# Sequence changes in a minibinder against a PTS EIIA type-4 domain protein

The target is a PTS EIIA type-4 domain-containing protein from Gemmatimonadota.

Target sequence, possibly one domain of the protein: MSDGVEQETPVRAIVAGHGTFASGIISAVDQITGRGGQFVAFSNTGLGLDDIQGTLAAALDASHARVIFTDLPAGSCTMAVRRMIRDRPGVLLVTGINLSLLLDFAMQDDADPAHAVQAALDRGRASMVVHGA

Starting binder sequence: SIPLQFFNGKKLITIRIQPPPKSMKKVYRAVAAVIKLQSSGKKLTAKEIKARLKERLKDEPDIKIEVTNADGSDDN

Co-folded model of the target and the binder:
């Protein structure tokens, strides 16, 4: 029993999206890697743009996270983040994510967020292939 | 209400924040309390999380906080 040896689990990134997209994708990352604790999930369900923007800004400002992942290249989560990061230098938005992208990010030990994001993006893009064509 | 979800050990925890209408400062404060609690890395039950959030936000009685396991289970 590892009592009293639990490590700090800082929030490295926020995942935002429609429905249960964000909670579902971090659940899959956790199942595969045990590293889902690096993320906080946010759903836009039932919220207007100002509430989405305010909540995501608060989560970002209260953490040391420098990366926000969203489900789609457009929509209320992505729009809210784009508005918010205009005056927050060093915050990165990655849109339209998939599981391979988020898995690669979660497995990176690199402290540089820009490097981790670029590697994750490359892996996420490479993971989308067609078979049987 | 505003939902935030994170893992506490093997369970996904949902925290729902209902601030008074048009009170973005209270939204910021409530969200910050949740994030700081998550960043501490302590494995807490949903009931313990709720109790700590209520204590941190005791001067903001207008903010309503619900904390549940996302799968609807009890703390085990």
């Amino acid at each position: 029993m590892s009592d009293g040896v639990e490590q700090e689990t800082p929030v490295r990134a926020i995942v935002a999206g429609h429905g249960t997209f964000a909670s579902g994708i971090i659940s899959a990352v956790d199942q595969i890697t045990g590293r889902g604790g690096q993320f906080v999930a946010f759903s836009n369900t039932g919220l207007g743009l100002d509430d989405i923007q305010g909540t995501l800004a608060a989560a970002l400002d209260a953490s040391h996270a420098r990366v926000i992942f969203t489900d789609l290249p457009a929509g209320s989560c992505t729009m809210a983040v784009r508005r918010m990061i205009r005056d927050r230098p060093g915050v990165l938005l990655v849109t339209g994510i998939n599981l391979s992208l988020l898995l690669d990010f979660a497995m990176q030990d690199d402290a540089d967020p820009a490097h981790a994001v670029q590697a994750a993006l490359d892996r996420g893009r490479a993971s989308m292939v067609v078979h049987g064509a | 209400s505003i939902p935030l979800q994170f893992f506490n050990g093997k369970k996904l925890i949902t925290i729902r924040i209902q601030p008074p209408p048009k009170s973005m400062k209270k939204v910021y404060r409530a969200v910050a309390a949740v994030i700081k609690l998550q960043s501490s890395g302590k494995k807490l039950t949903a009931k313990e999380i709720k109790a700590r959030l209520k204590e941190r936000l005791k001067d903001e009685p207008d903010i309503k906080i619900e904390v549940t396991n996302a799968d609807g289970s009890d703390d085990n």

All structures and binding effects described here come from computation, and none has been measured.

## Trial 1: Pro3Met/Tyr28Lys/Ile35Leu

Pro3, in the binder's first strand, grazes target Ala41, Phe42 and Ser43. In the binder's first helix, Tyr28 rests on target Ala58, and Ile35 on target Val40, Ala59, Ala62 and Ser63. The three changes are predicted to weaken binding, so the starting design remains the baseline. The variant has no reliable placement on the target, and no single change can be blamed.

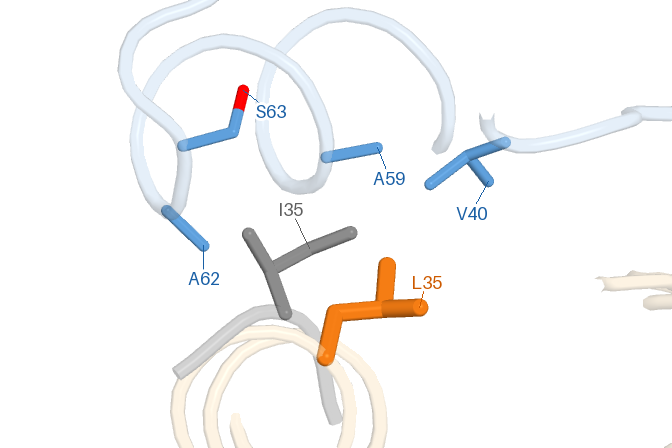
Ile35Leu, with the old side chain in gray, the new one in orange, and target Val40, Ala59, Ala62 and Ser63 in blue. Each close-up shows one of several predicted models, with close polar atoms joined by dashes; the text counts only contacts that most of the models share.

## Trial 2: Tyr28Gln

Binder Tyr28, whose ring lies against target Ala58, now changes alone. The calculation favors glutamine, which enters the baseline. Gln28 keeps the same contact, so a smaller polar side chain may simply suit this spot better than a bulky ring.

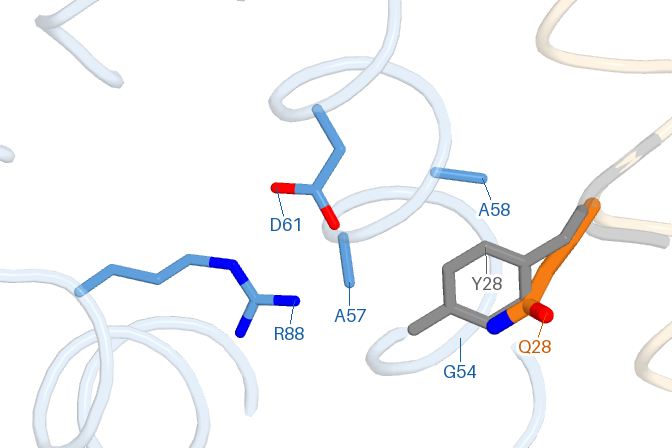
Tyr28Gln beside target Gly54, Ala57, Ala58, Asp61 and Arg88.

## Trial 3: Gln5Glu/Lys10Arg

Binder Gln5 hydrogen-bonds to target Ser23 and pairs its backbone with that of target Ala41. Lys10, in a binder loop, has no lasting partner. This variant is predicted to bind more tightly, and both changes carry forward. Glu5 preserves the glutamine's contacts, while Arg10 forms a salt bridge with target Asp30 and a hydrogen bond to its backbone. Arginine's reach and multiple donors plausibly explain the gain, though neither change is tested alone.

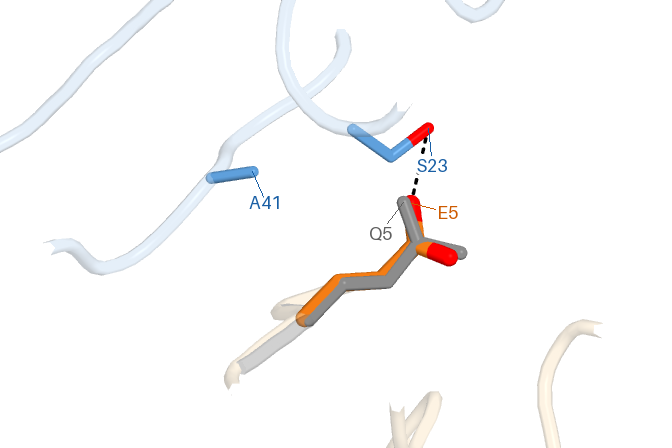
Gln5Glu with target Ser23 and Ala41.

## Trial 4: Phe7Met/Val31Ile/Ser39Gly

In the binder's first strand, Phe7 covers target Ile26, Ser27, Asp30 and Gly36. In its first helix, Val31 meets target Ala58 and Ala59, and Ser39 skims the target's N-terminal loop. The combination is disfavored by the calculation and dropped.

Met7 touches target Ile26, Gly36 and Gly37, Ile31 only brushes target Thr55, and Gly39 has no stable contact. Elsewhere, binder Met24 leaves target Gly54, while binder Gln28 and Lys36 gain contacts. The helix may sit less comfortably, but the cause is not isolated.

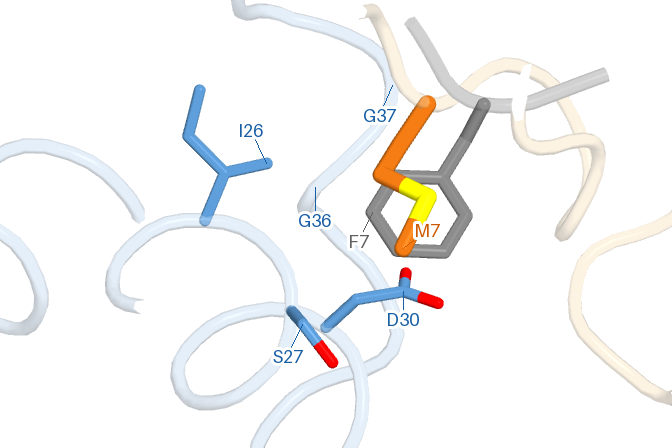
Phe7Met among target Ile26, Ser27, Asp30, Gly36 and Gly37.

## Trial 5: Ala32Gln

Ala32, in the binder's first helix, only just reaches target Ala62. Glutamine leaves predicted binding about the same, and the baseline keeps alanine. The longer side chain does settle against Ala62, but that contact apparently adds little.

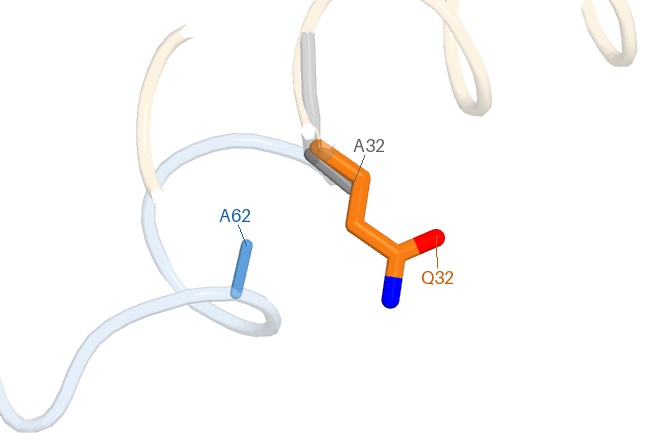
Ala32Gln next to target Ala62.

## Trial 6: Gln38Met

Gln38, late in the binder's first helix, hydrogen-bonds to the backbone of target Gly37. Methionine is predicted to weaken binding greatly and is not kept. It finds no steady partner, the binder shifts, and binder Arg10 loses its packing against target Asp30. Methionine is similar in length but has no side-chain donor, which suggests that the hydrogen bond helps anchor the helix.

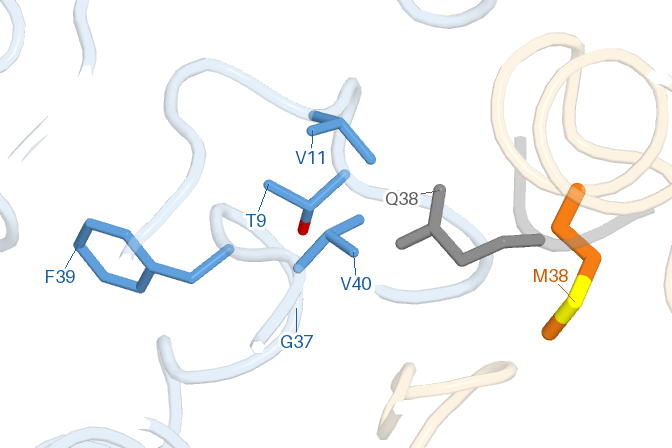
Gln38Met near target Thr9, Val11, Gly37, Phe39 and Val40.

## Trial 7: Ser40Arg

Binder Ser40, near the end of the same helix, lightly touches target Gln7 and Glu8. The calculation strongly disfavors arginine, so serine stays. No dependable complex emerges. Despite the nearby glutamate, a large side chain may crowd this target loop.

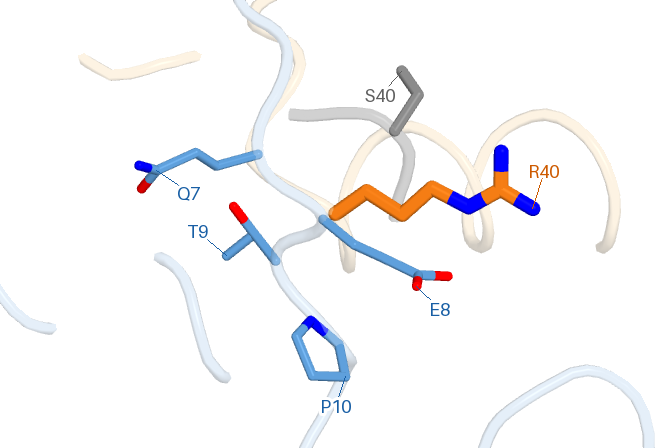
Ser40Arg, laid onto the earlier design's pose, with target Gln7, Glu8, Thr9 and Pro10.

## Trial 8: Gln28Ser

Binder Gln28 lies against target Ala58. With serine, predicted binding is essentially unchanged, and the baseline stands. Ser28 merely grazes target Gly54 and Ala58, and binder Arg10 fits less closely against target Asp30. Close packing at position 28 therefore seems dispensable.

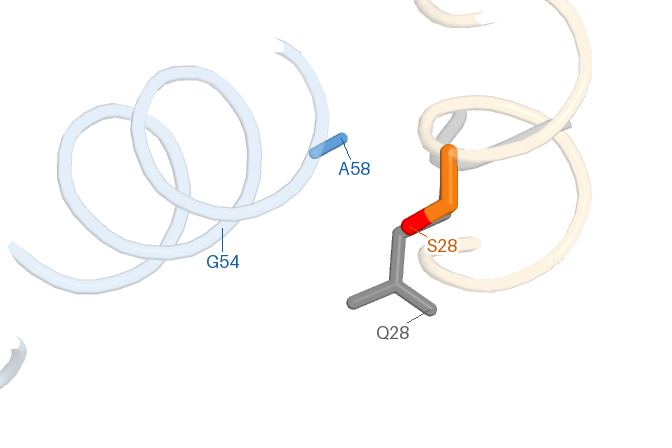
Gln28Ser opposite target Gly54 and Ala58.

## Trial 9: Arg10Leu/Gln28Met

Binder Arg10 holds target Asp30 through a salt bridge and a hydrogen bond, while binder Gln28 meets target Ala58. The variant is predicted to bind far more weakly and is discarded. Its position on the target is uncertain. Leucine cannot make arginine's polar interactions, which is a likely cost, although Met28 may also contribute.

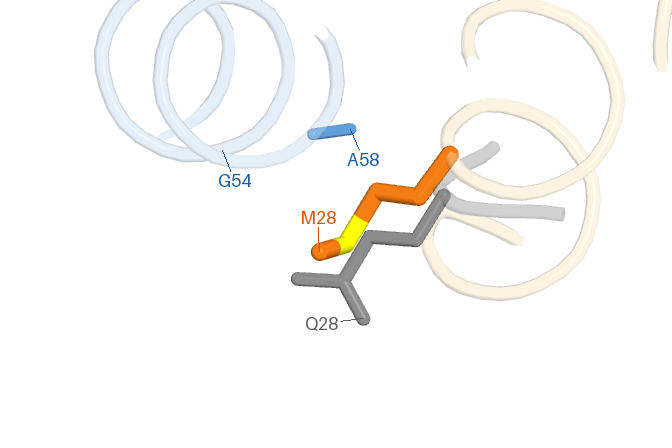
Gln28Met with target Gly54 and Ala58.

## Trial 10: Phe7Tyr/Arg10Tyr/Ala32Phe

Binder Phe7 sits over target Ile26, Ser27, Asp30 and Gly36. Binder Arg10 pairs with that same aspartate, and binder Ala32 brushes target Ala62. Together the changes are strongly disfavored by the calculation, and none is retained. The complex is too uncertain for contacts to be read. The lost positive charge and the added aromatic bulk are both possible causes.

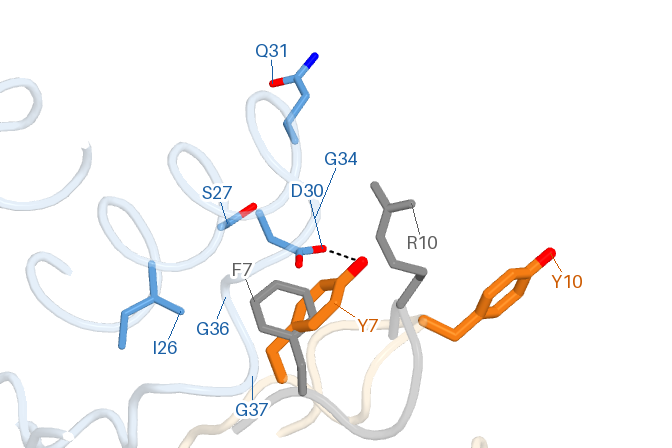
Phe7Tyr/Arg10Tyr around target Ile26, Ser27, Asp30, Gln31 and Gly36.

## Trial 11: Ser39Leu

Binder Ser39 makes glancing contact with target Gln7, Glu8, Thr9 and Val11. Leucine is predicted to weaken binding sharply, leaving the baseline as it is. No convincing binding mode is found. As at position 40, the helix end may have little room beside the target loop.

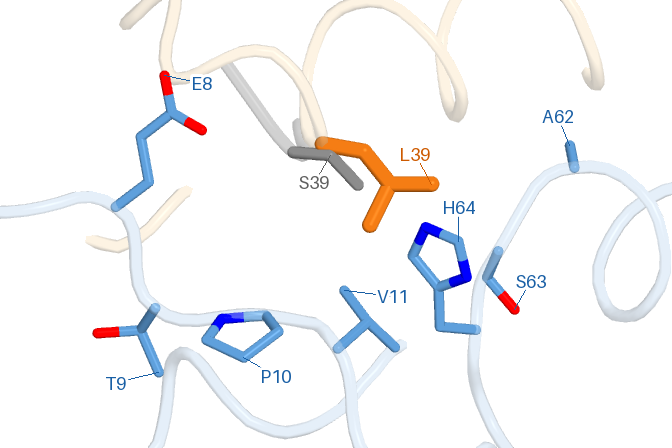
Ser39Leu near target Glu8, Thr9, Pro10, Val11, Ala62 and Ser63.

## Trial 12: Leu4Val

Leu4, in the binder's first strand, leans on target Phe42. The valine variant is predicted to bind much more weakly, so leucine remains. Val4 scarcely reaches target Val40, Ala41 and Phe42. Binder Ile2 also loses its packing with target Leu47, as does binder Arg10 with target Asp30. Valine generally suits strands, but here it is probably too short to fill the hydrophobic space.

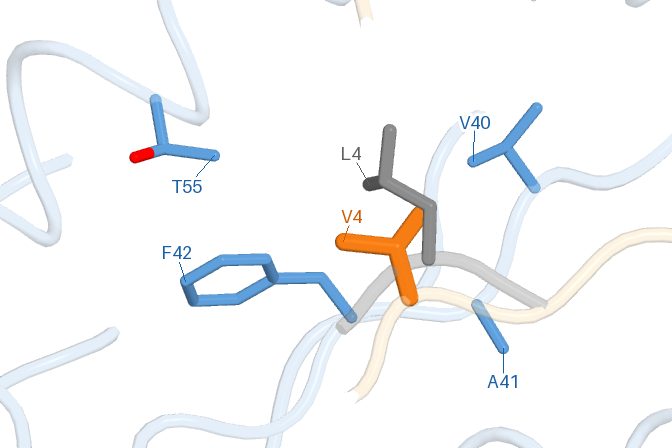
Leu4Val with target Val40, Ala41, Phe42 and Thr55.

## Trial 13: Phe6Tyr

Further along that strand, binder Phe6 contacts target Val40. The calculation heavily disfavors tyrosine, and the change is dropped. The variant cannot be placed with confidence. Since the only addition is a hydroxyl, the ring may occupy a space too tight or too nonpolar to accept it.

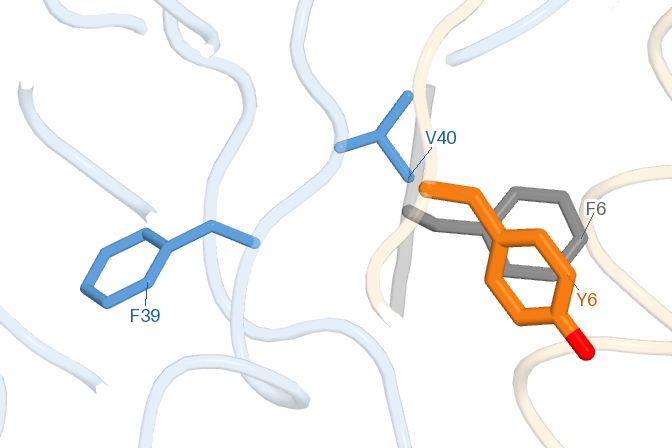
Phe6Tyr beside target Phe39 and Val40.

## Trial 14: Phe7Ile

Binder Phe7 spreads across target Ile26, Ser27, Asp30 and Gly36. Isoleucine is predicted to strengthen binding greatly and joins the baseline. Ile7 keeps all of these partners except Ser27, and binder Gln38 gains contact with target Val11. A compact, beta-branched residue may support the strand and let the binder seat better, though the contacts alone do not explain so large an effect.

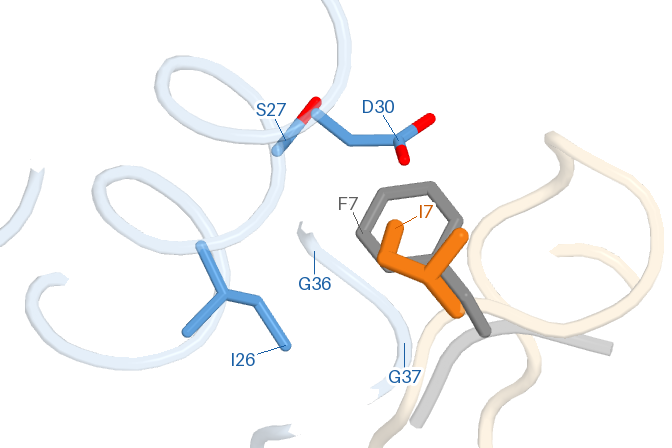
Phe7Ile against target Ile26, Ser27, Asp30, Gly36 and Gly37.

## Trial 15: Pro3Gln/Ile35Val/Gln38Lys

Binder Pro3 skims the target strand from Ala41 to Ser43, and binder Ile35 sits among target Val40, Ala59, Ala62 and Ser63. Binder Gln38 touches target Val11 and hydrogen-bonds to the backbone of target Gly37. The set is favored by the calculation and becomes the baseline.

Lys38 keeps the glutamine's contacts, reaches target Val40, and adds hydrogen bonds to the backbone and side chain of target Thr9. Gln3 stays peripheral. Binder Val35 and Phe6 no longer meet target Val40, and binder Ile7 leaves target Ile26. The new hydrogen bonds may outweigh these losses, but the three changes cannot be separated.

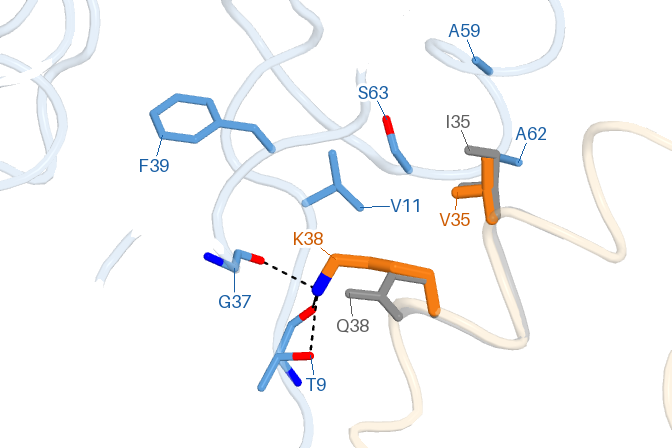
Ile35Val/Gln38Lys with target Thr9, Val11, Gly37, Ala59, Ala62 and Ser63.

## Trial 16: Arg52Trp

Arg52, in the binder's second helix, has no persistent contact with the target. The calculation is roughly indifferent to tryptophan, and arginine is retained. Trp52 finds no lasting partner either, consistent with a position outside the interface.

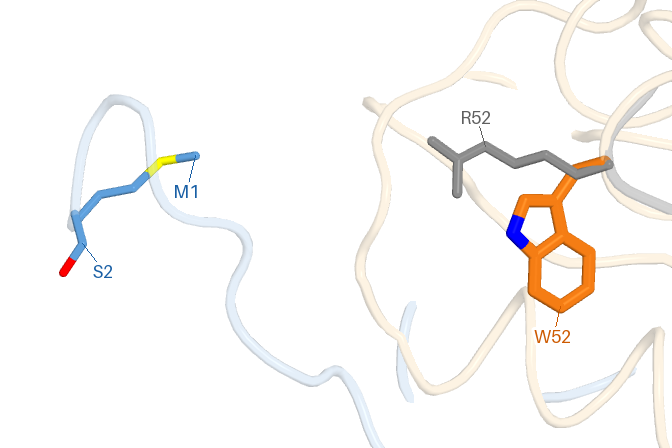
Arg52Trp with target Met1 and Ser2.

## Trial 17: Lys38Ser

Binder Lys38 hydrogen-bonds to target Thr9 and Gly37 and lies along target Val11 and Val40. Much weaker binding is predicted with serine, so lysine stays. Ser38 only grazes Val11. Binder Arg10 also loses its salt bridge, and binder Leu12 and Val35 part from target Ile26 and Ser63, respectively. Taken with Gln38Met, this suggests that the position needs both length and a hydrogen-bond donor.

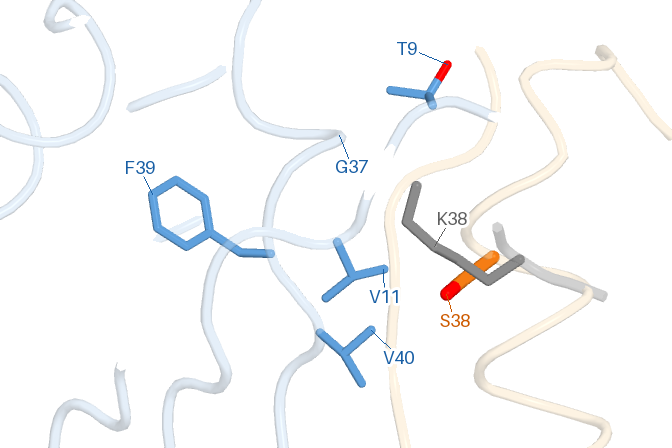
Lys38Ser among target Thr9, Val11, Gly37, Phe39 and Val40.

## Trial 18: Met24Ser/Lys42Arg

Met24, early in the binder's first helix, covers target Gly54, while Lys42, in a binder loop, has no regular partner. The pair is predicted to weaken binding and is not adopted. Neither new residue engages the target steadily. Binder Gln28 picks up target Gly54 and binder Lys36 meets target Ala62, but binder Lys38 loses target Val11 and one hydrogen bond to target Thr9. Removing methionine's nonpolar surface is the likelier cause, though it is not tested alone.

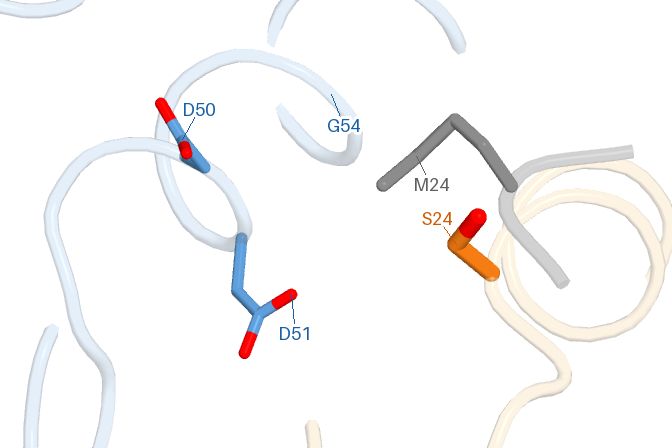
Met24Ser near target Asp50, Asp51 and Gly54.

## The final design

The best design is the baseline from trial 15, which carries Pro3Gln/Gln5Glu/Phe7Ile/Lys10Arg/Tyr28Gln/Ile35Val/Gln38Lys. It is predicted to bind far more tightly than the starting design, with a confidently modelled interface.

Final binder sequence: SIQLEFINGRKLITIRIQPPPKSMKKVQRAVAAVVKLKSSGKKLTAKEIKARLKERLKDEPDIKIEVTNADGSDDN

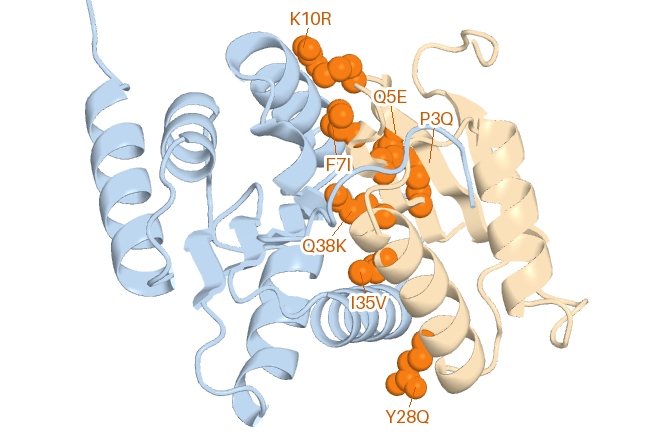
The final complex, with the target in pale blue, the binder in pale orange, and side chains that differ from the start as orange spheres.

## What this target wants from a binder

The predictions favor a binder strand that pairs with the backbone of target Ala41 through position 5, where a polar side chain also hydrogen-bonds to target Ser23. Around it they favor closely fitted hydrophobic residues: Ile2 on target Leu47, Leu4 on target Val40 and Phe42, and isoleucine over phenylalanine at position 7. Beyond the strand, binder Arg10 offers a positive charge to target Asp30, and binder Leu12 covers target Ser23 and Ile26.

Along the binder's first helix, the favored design lays nonpolar Met24, Val31 and Val35 against the target helix from Gly54 to Ser63. Position 28 does well with a modest polar residue. Position 38 appears to need a long hydrogen-bond donor that reaches target Gly37, with lysine also engaging target Thr9.

The predictions argue against shortening binder Leu4, adding a hydroxyl to Phe6, placing methionine or serine at 38, or putting bulky side chains at 39 and 40. Replacing binder Arg10 or Met24 also looks unfavorable, although that evidence comes only from combined changes.